Tracing mutations in a nanobody against a MaoC-like protein

The target is a MaoC-like domain-containing protein from the Parcubacteria group, possibly a single domain of it: MTHEYTPNTYVFDELTIGQSYEFTRVIKDTDIKIFSELTGDRNPLHVDSEYARTTQFGGVVAHGMLVSSLFSTLVGMYLPGKYCLYLSQDLQFRNPLRPNEEVRVHGKIISKHASLRIIEIRTVVFGANDKVMVDGLAKVKVLK

The starting binder is a 112-residue nanobody: EVQLVESGGGLVQAGGSLRLSCVASGISFSHYNLAWYRQPPGNERDWVATINEGGKGIADSVKGRFTVSRDNAKNTLYLQMNSLEPEDTATYYCWDSHTHIWGQGTLVTVSS

The predicted pose of the binder on its target:
Amino acid sequence: MTHEYTPNTYVFDELTIGQSYEFTRVIKDTDIKIFSELTGDRNPLHVDSEYARTTQFGGVVAHGMLVSSLFSTLVGMYLPGKYCLYLSQDLQFRNPLRPNEEVRVHGKIISKHASLRIIEIRTVVFGANDKVMVDGLAKVKVLK
Amino acid sequence: EVQLVESGGGLVQAGGSLRLSCVASGISFSHYNLAWYRQPPGNERDWVATINEGGKGIADSVKGRFTVSRDNAKNTLYLQMNSLEPEDTATYYCWDSHTHIWGQGTLVTVSS
Repeated sequence: MTHEYTPNTYVFDELTIGQSYEFTRVIKDTDIKIFSELTGDRNPLHVDSEYARTTQFGGVVAHGMLVSSLFSTLVGMYLPGKYCLYLSQDLQFRNPLRPNEEVRVHGKIISKHASLRIIEIRTVVFGANDKVMVDGLAKVKVLK
Repeated sequence: EVQLVESGGGLVQAGGSLRLSCVASGISFSHYNLAWYRQPPGNERDWVATINEGGKGIADSVKGRFTVSRDNAKNTLYLQMNSLEPEDTATYYCWDSHTHIWGQGTLVTVSS
């Protein structure tokens, strides 16, 4: 996890296609509870272990949107960081994440539009053994 | 005044190794994003590697051969370059997120 409110400060001309960044995170069962309370998404799949055990998943799983929220950290803190304007995020939920599993959050710049000052970032959350949990594309304007 | 000074470049045979250093004065690197870029002769500057406290990145073209690291006590960013190839010939620059200043660079020449 990044420390203490010091985002990266990339300006547009410092960013290049193929540039990447990754970090690790654990989504704890307590994070799932906080997300449920914050958003109101109390679907039993995420919050009721008895119900979740009866499903194809065999237990509670993290909200796909909670797992995807880690892309906000990637874009807002690291690539590009402070000078970002997050325009859009496409998401595909590939595999469910169980509580307390470690993930690796990866972003790679795949395109750069100089006149618009927009970068496109392929965003992926990997679970164990590089299994893809969430896959998507961010479009971000770089304000400086 | 803030300065970034790259060193460790030179002439090396293909397959060889070099370690580049970037020392900062006037600031502490400890909480900032640090990066190496390179500019091959006659080409644009290109990203090589990034490191900060939370994570890292390395360009596909050098993955497995180059390793980025930092020593916060010495206020120094490193690039360990192994298995060097002629296409790695470039001027190497360090950069940090605090200053946005580029150093003068250090030239690496890899002979075949």

Both chains are numbered sequentially, with no antibody numbering scheme. All structures and outcomes here are computed rather than measured.

The site comprises the target's N-terminal loop around H3 to V11, helical residues E14 and Y78, and strand residues G18 to F23 and K108. Initially, the binder's CDR1 and CDR3 meet the loop, CDR3 also reaches target E14, and CDR2 lies along the strand. In the binder's framework, W47 rests on target G18 to S20 and D60 pairs with target K108. Each round mutates the best design so far, the parent, and is judged against it.

Round 1 combines Y32W in CDR1 with G54R in CDR2. The old tyrosine grazes target T6, and the glycine brushes target Y21, E22, F23 and Y78. The calculation favors the pair, and both mutations enter the parent. W32 finds no lasting contact, while R54 forms a salt bridge with target E4 and lies against target Y5 and Y78. Arginine's long side chain and flat, charged tip suit such surroundings, but this round cannot apportion credit.

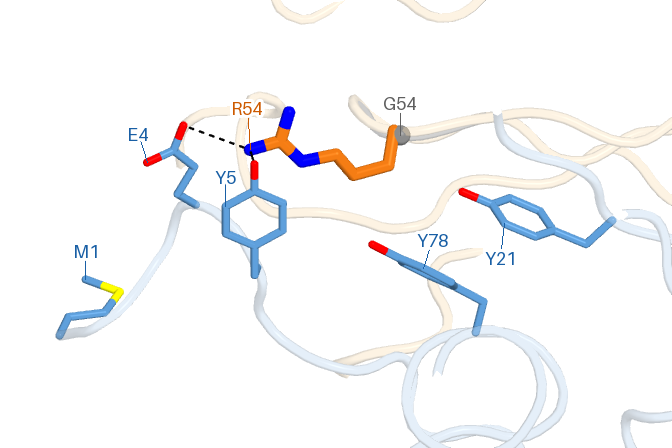
G54R near target E4, Y5, Y21 and Y78, with the old side chain gray, the new one orange and target residues blue. Each close-up shows one of several predicted models, with close polar atoms joined by dashes; some don't hold up in repeat predictions, and the text doesn't count them.

Round 2 makes G57T at a CDR2 glycine that skims target S20 and Y21. It is strongly disfavored, and no reliable complex is predicted. There may be little room beside the strand, or the binder's backbone may need glycine's flexibility.

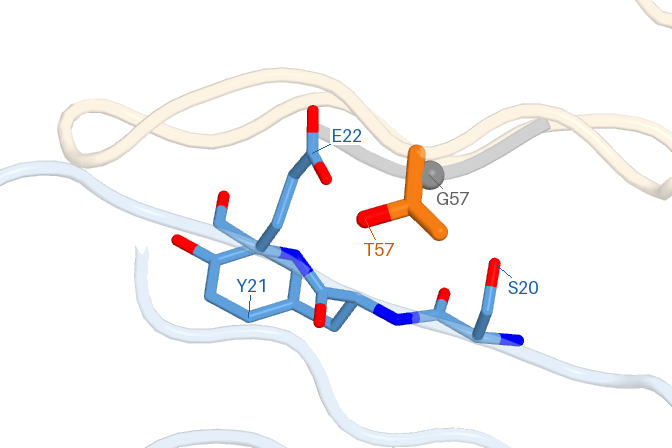
G57T laid onto the parent's pose, near target S20, Y21 and E22.

In round 3, N52L replaces a CDR2 asparagine that hydrogen-bonds to and rests against target Y21. The calculation strongly disfavors it. Leucine touches target Y21 and Y78 but cannot make the hydrogen bond, suggesting that greasy contact is a poor substitute here.

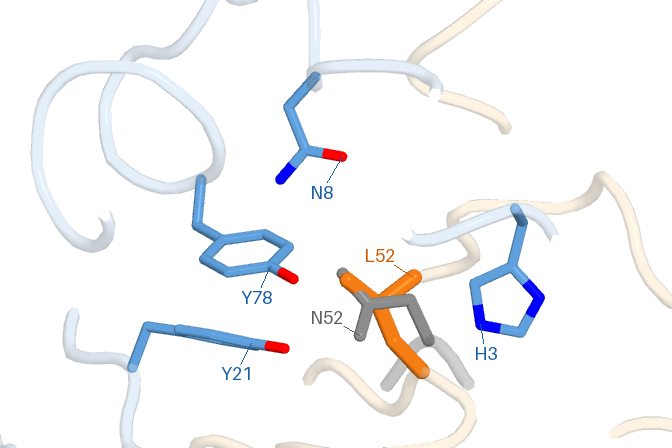
N52L near target N8, Y21 and Y78.

Round 4 tries N33D in CDR1, where the asparagine hydrogen-bonds to target N8 and Y10. The variant is heavily disfavored. Aspartate keeps the bond to N8 but loses the one to Y10. It has nearly the same shape, so the likely trouble is its charge or its lack of a hydrogen-bond donor.

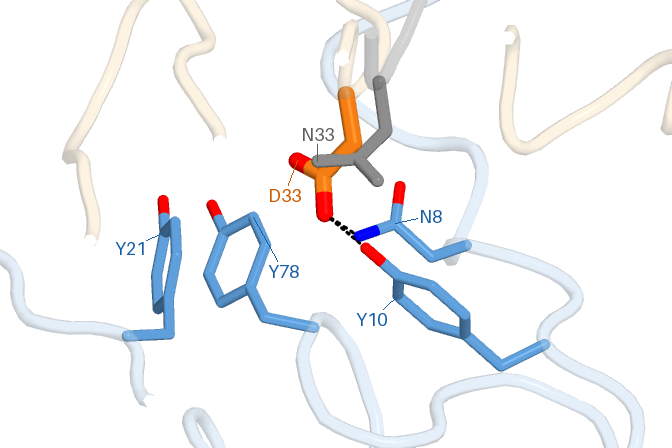
N33D near target N8, Y10 and Y21.

Round 5 pairs S30G in CDR1 with S97M in CDR3. S30 has no stable target contact, and the backbone of S97 hydrogen-bonds to target T9. The calculation goes strongly against this pair. Methionine keeps that bond and adds packing on target N8, T9 and Y10, while binder H98 loses a bond to the backbone of target P7. Crowding or a looser CDR1 could be responsible.

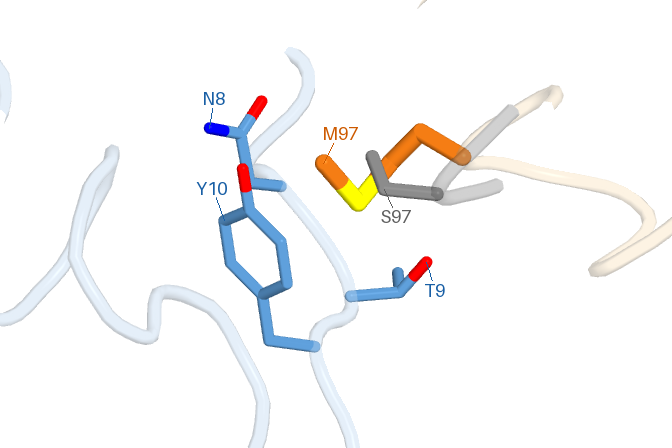
S97M near target N8, T9 and Y10.

Round 6 brings H31L and N52V. The CDR1 histidine lightly touches target H3, E4 and T6, and N52 bonds to target Y21. The result is strongly disfavored, with no dependable pose. Valine, like leucine, cannot supply the hydrogen bond at 52, though H31L may also contribute.

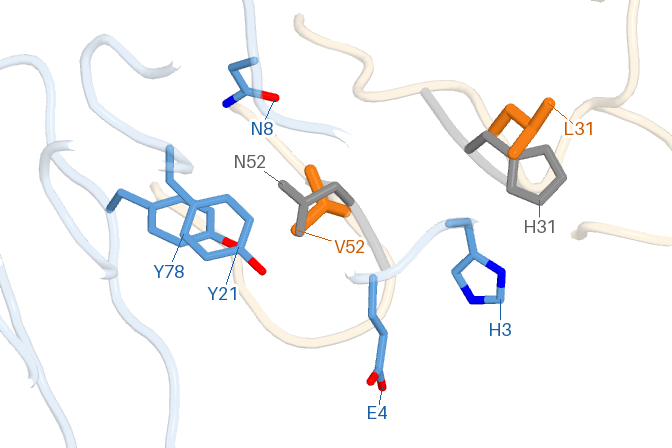
N52V and H31L near target H3, E4, N8 and Y21.

Round 7 puts G57R at the glycine beside target S20 and Y21. The calculation disfavors it by a wide margin and cannot place the binder with confidence. Threonine and arginine differ greatly, so the common problem is probably the loss of glycine itself.

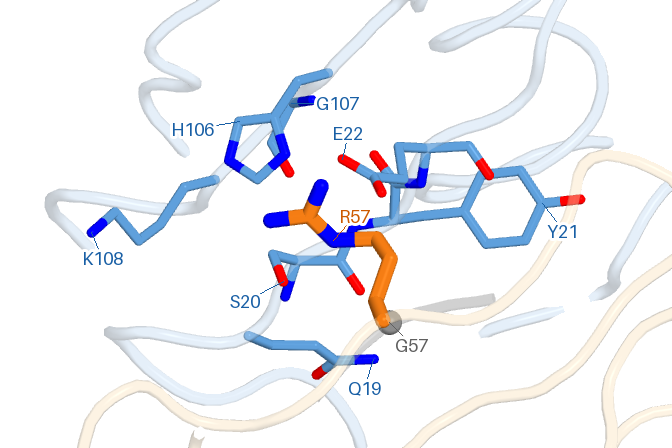
G57R laid onto the parent's pose, near target Q19 to E22 and K108.

Round 8 tests S97L alone, at the serine whose backbone bonds to target T9. It is strongly disfavored and yields no trustworthy pose. Together with the methionine variant, this suggests that a bulky hydrophobic side chain fits poorly against the target's loop.

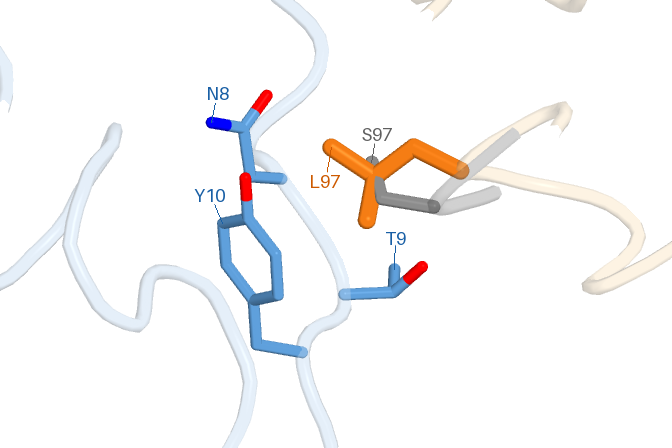
S97L near target N8, T9 and Y10.

Round 9 changes CDR2 with R54W and I58H. The arginine engages target E4, Y5 and Y78, while the isoleucine only brushes target S20. The pair is heavily disfavored, and its placement is uncertain. Tryptophan gives up the charge and adds rigid bulk, but either mutation could be the cause.

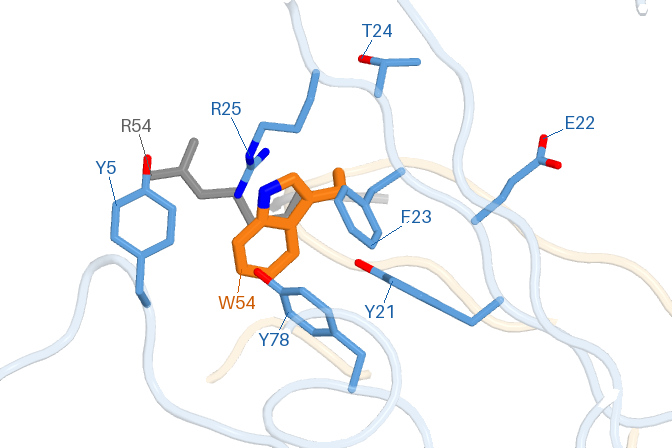
R54W laid onto the parent's pose, near target Y5, Y21, F23 and Y78.

In round 10, H31Y and G57N replace residues in light contact with the target's N-terminus and strand, respectively. The calculation strongly disfavors them and finds no convincing complex. This fits a need for glycine at 57 and leaves the effect of H31Y unknown.

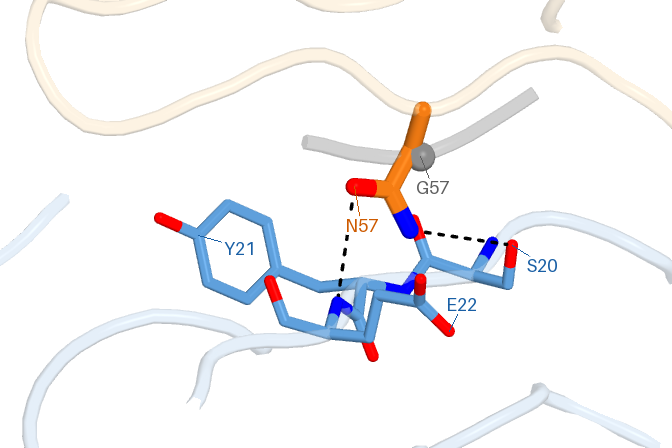
G57N near target S20, Y21 and E22.

Round 11 makes H100R in CDR3. The histidine hydrogen-bonds to target T9, including its backbone, and both bonds to and packs against target E14. This mutation is favored and joins the parent. Arginine keeps the bond to the T9 backbone and forms a salt bridge with E14. A dependable positive charge probably suits that carboxylate better than a mostly neutral histidine.

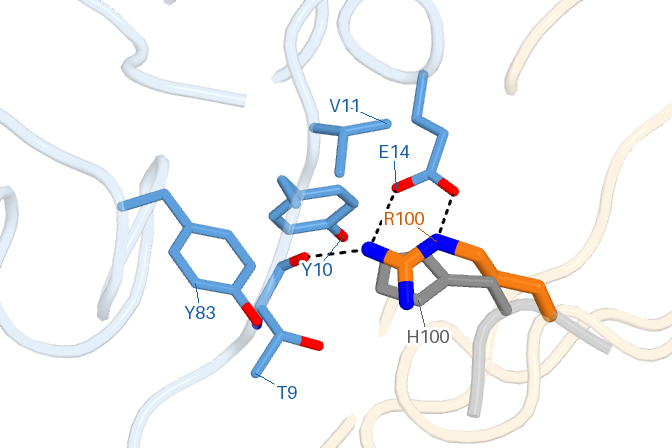
H100R near target T9, Y10 and E14.

Round 12 applies R54G. In the current parent, the arginine lies against target Y5, F23 and Y78 and bonds to the backbone of target T24. The calculation is essentially indifferent, so R54 stays. Glycine only grazes target Y21, F23 and Y78, and the contacts do not explain why so little changes.

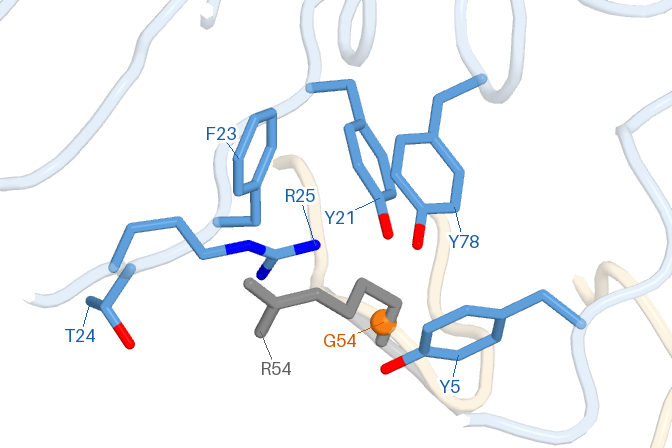
R54G near target Y5, F23, T24 and Y78.

Round 13 introduces W95S in CDR3, where the tryptophan presses on target Y10 and E14. The calculation favors it, and it is carried forward. Serine makes no persistent target contact, but binder N52 now bonds to and packs against target Y5, and binder S97 meets target Y10. Although binder N33 loses its bond to target N8, removing the large ring may let the surrounding loops settle more closely.

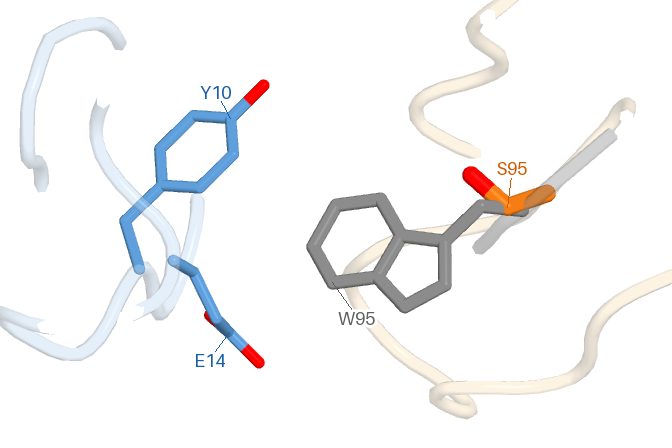
W95S near target Y10 and E14.

Round 14 joins G55S in CDR2 with R100N. The glycine's backbone bonds to target Y21, and the arginine holds target T9 and E14. The combination is strongly disfavored, without a reliable pose. Asparagine cannot form the salt bridge, and serine may disturb the CDR2 turn, but their effects cannot be separated.

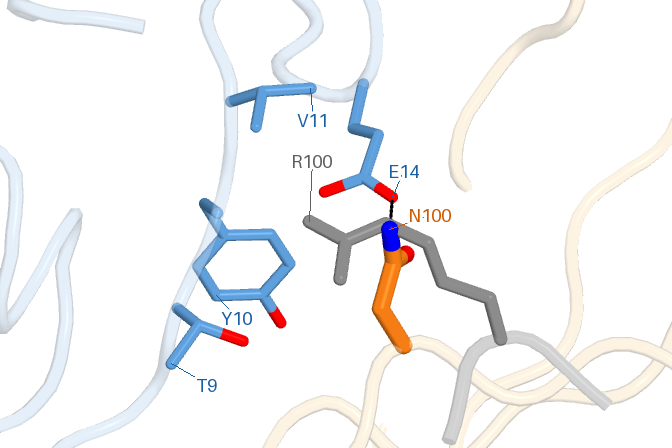
R100N near target T9, Y10 and E14.

In round 15, H98Q replaces a CDR3 histidine that now bonds to and leans on target N8. The calculation comes down heavily against it. Glutamine bonds to the backbone of target P7 instead, while binder H31 loses a bond to target H3 and binder N52 loses contact with target Y5. The histidine ring may help position the target's whole N-terminal loop against the binder.

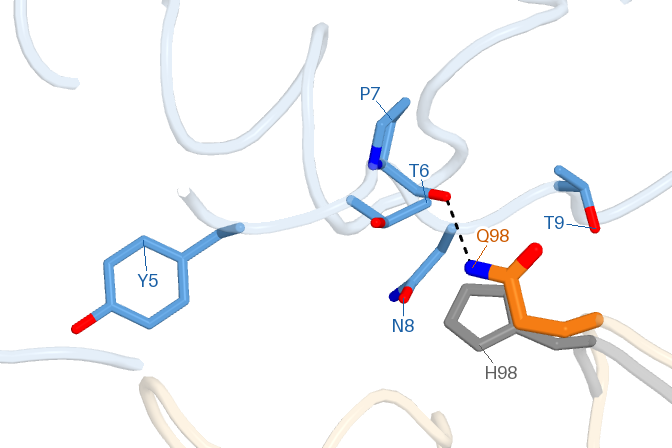
H98Q near target Y5, P7 and N8.

Round 16 applies R54G to the parent carrying S95, in which the arginine rests on target Y5 and Y78. This time it is disfavored. Glycine makes only glancing contacts, and binder N52 loses its bond to target Y5. Arginine may help hold that tyrosine for a bond absent from the round 12 parent, which would explain why its value depends on context.

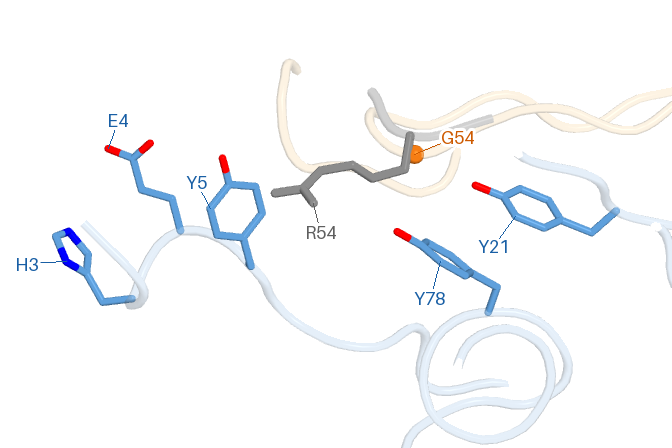
R54G near target Y5, Y21 and Y78.

The best design comes from round 13 and carries Y32W, G54R, W95S and H100R. The calculation strongly favors it over the start and predicts its interface with confidence: EVQLVESGGGLVQAGGSLRLSCVASGISFSHWNLAWYRQPPGNERDWVATINERGKGIADSVKGRFTVSRDNAKNTLYLQMNSLEPEDTATYYCSDSHTRIWGQGTLVTVSS

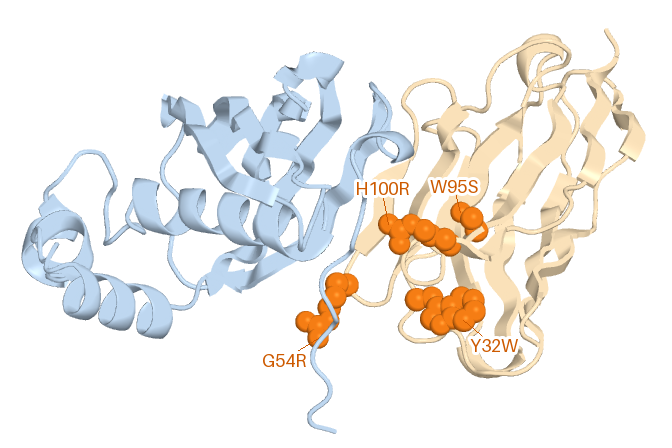
The final complex, with the target pale blue, the binder pale orange and side chains that differ from the start as orange spheres.

The predictions favor a binder that meets this target's tyrosines and N-terminal loop with well-placed polar groups. That means asparagine at 52 for target Y5 and Y21, asparagine at 33 for target Y10, and histidine at 98 for target N8. Arginine at 100 complements target E14, while arginine at 54 helps in the final context, probably by packing on target Y5 and Y78. Small residues are preferred elsewhere: glycine at 57, and serine at 95 and 97.

Binder H31, W47 and D60 and the backbone bonds of G55 and K56 also contribute to the modelled interface, though none is tested alone, and the value of W32 is unresolved. The predictions argue against replacing glycine at 57, adding hydrophobic bulk at 97, or using leucine at 52, aspartate at 33 or glutamine at 98.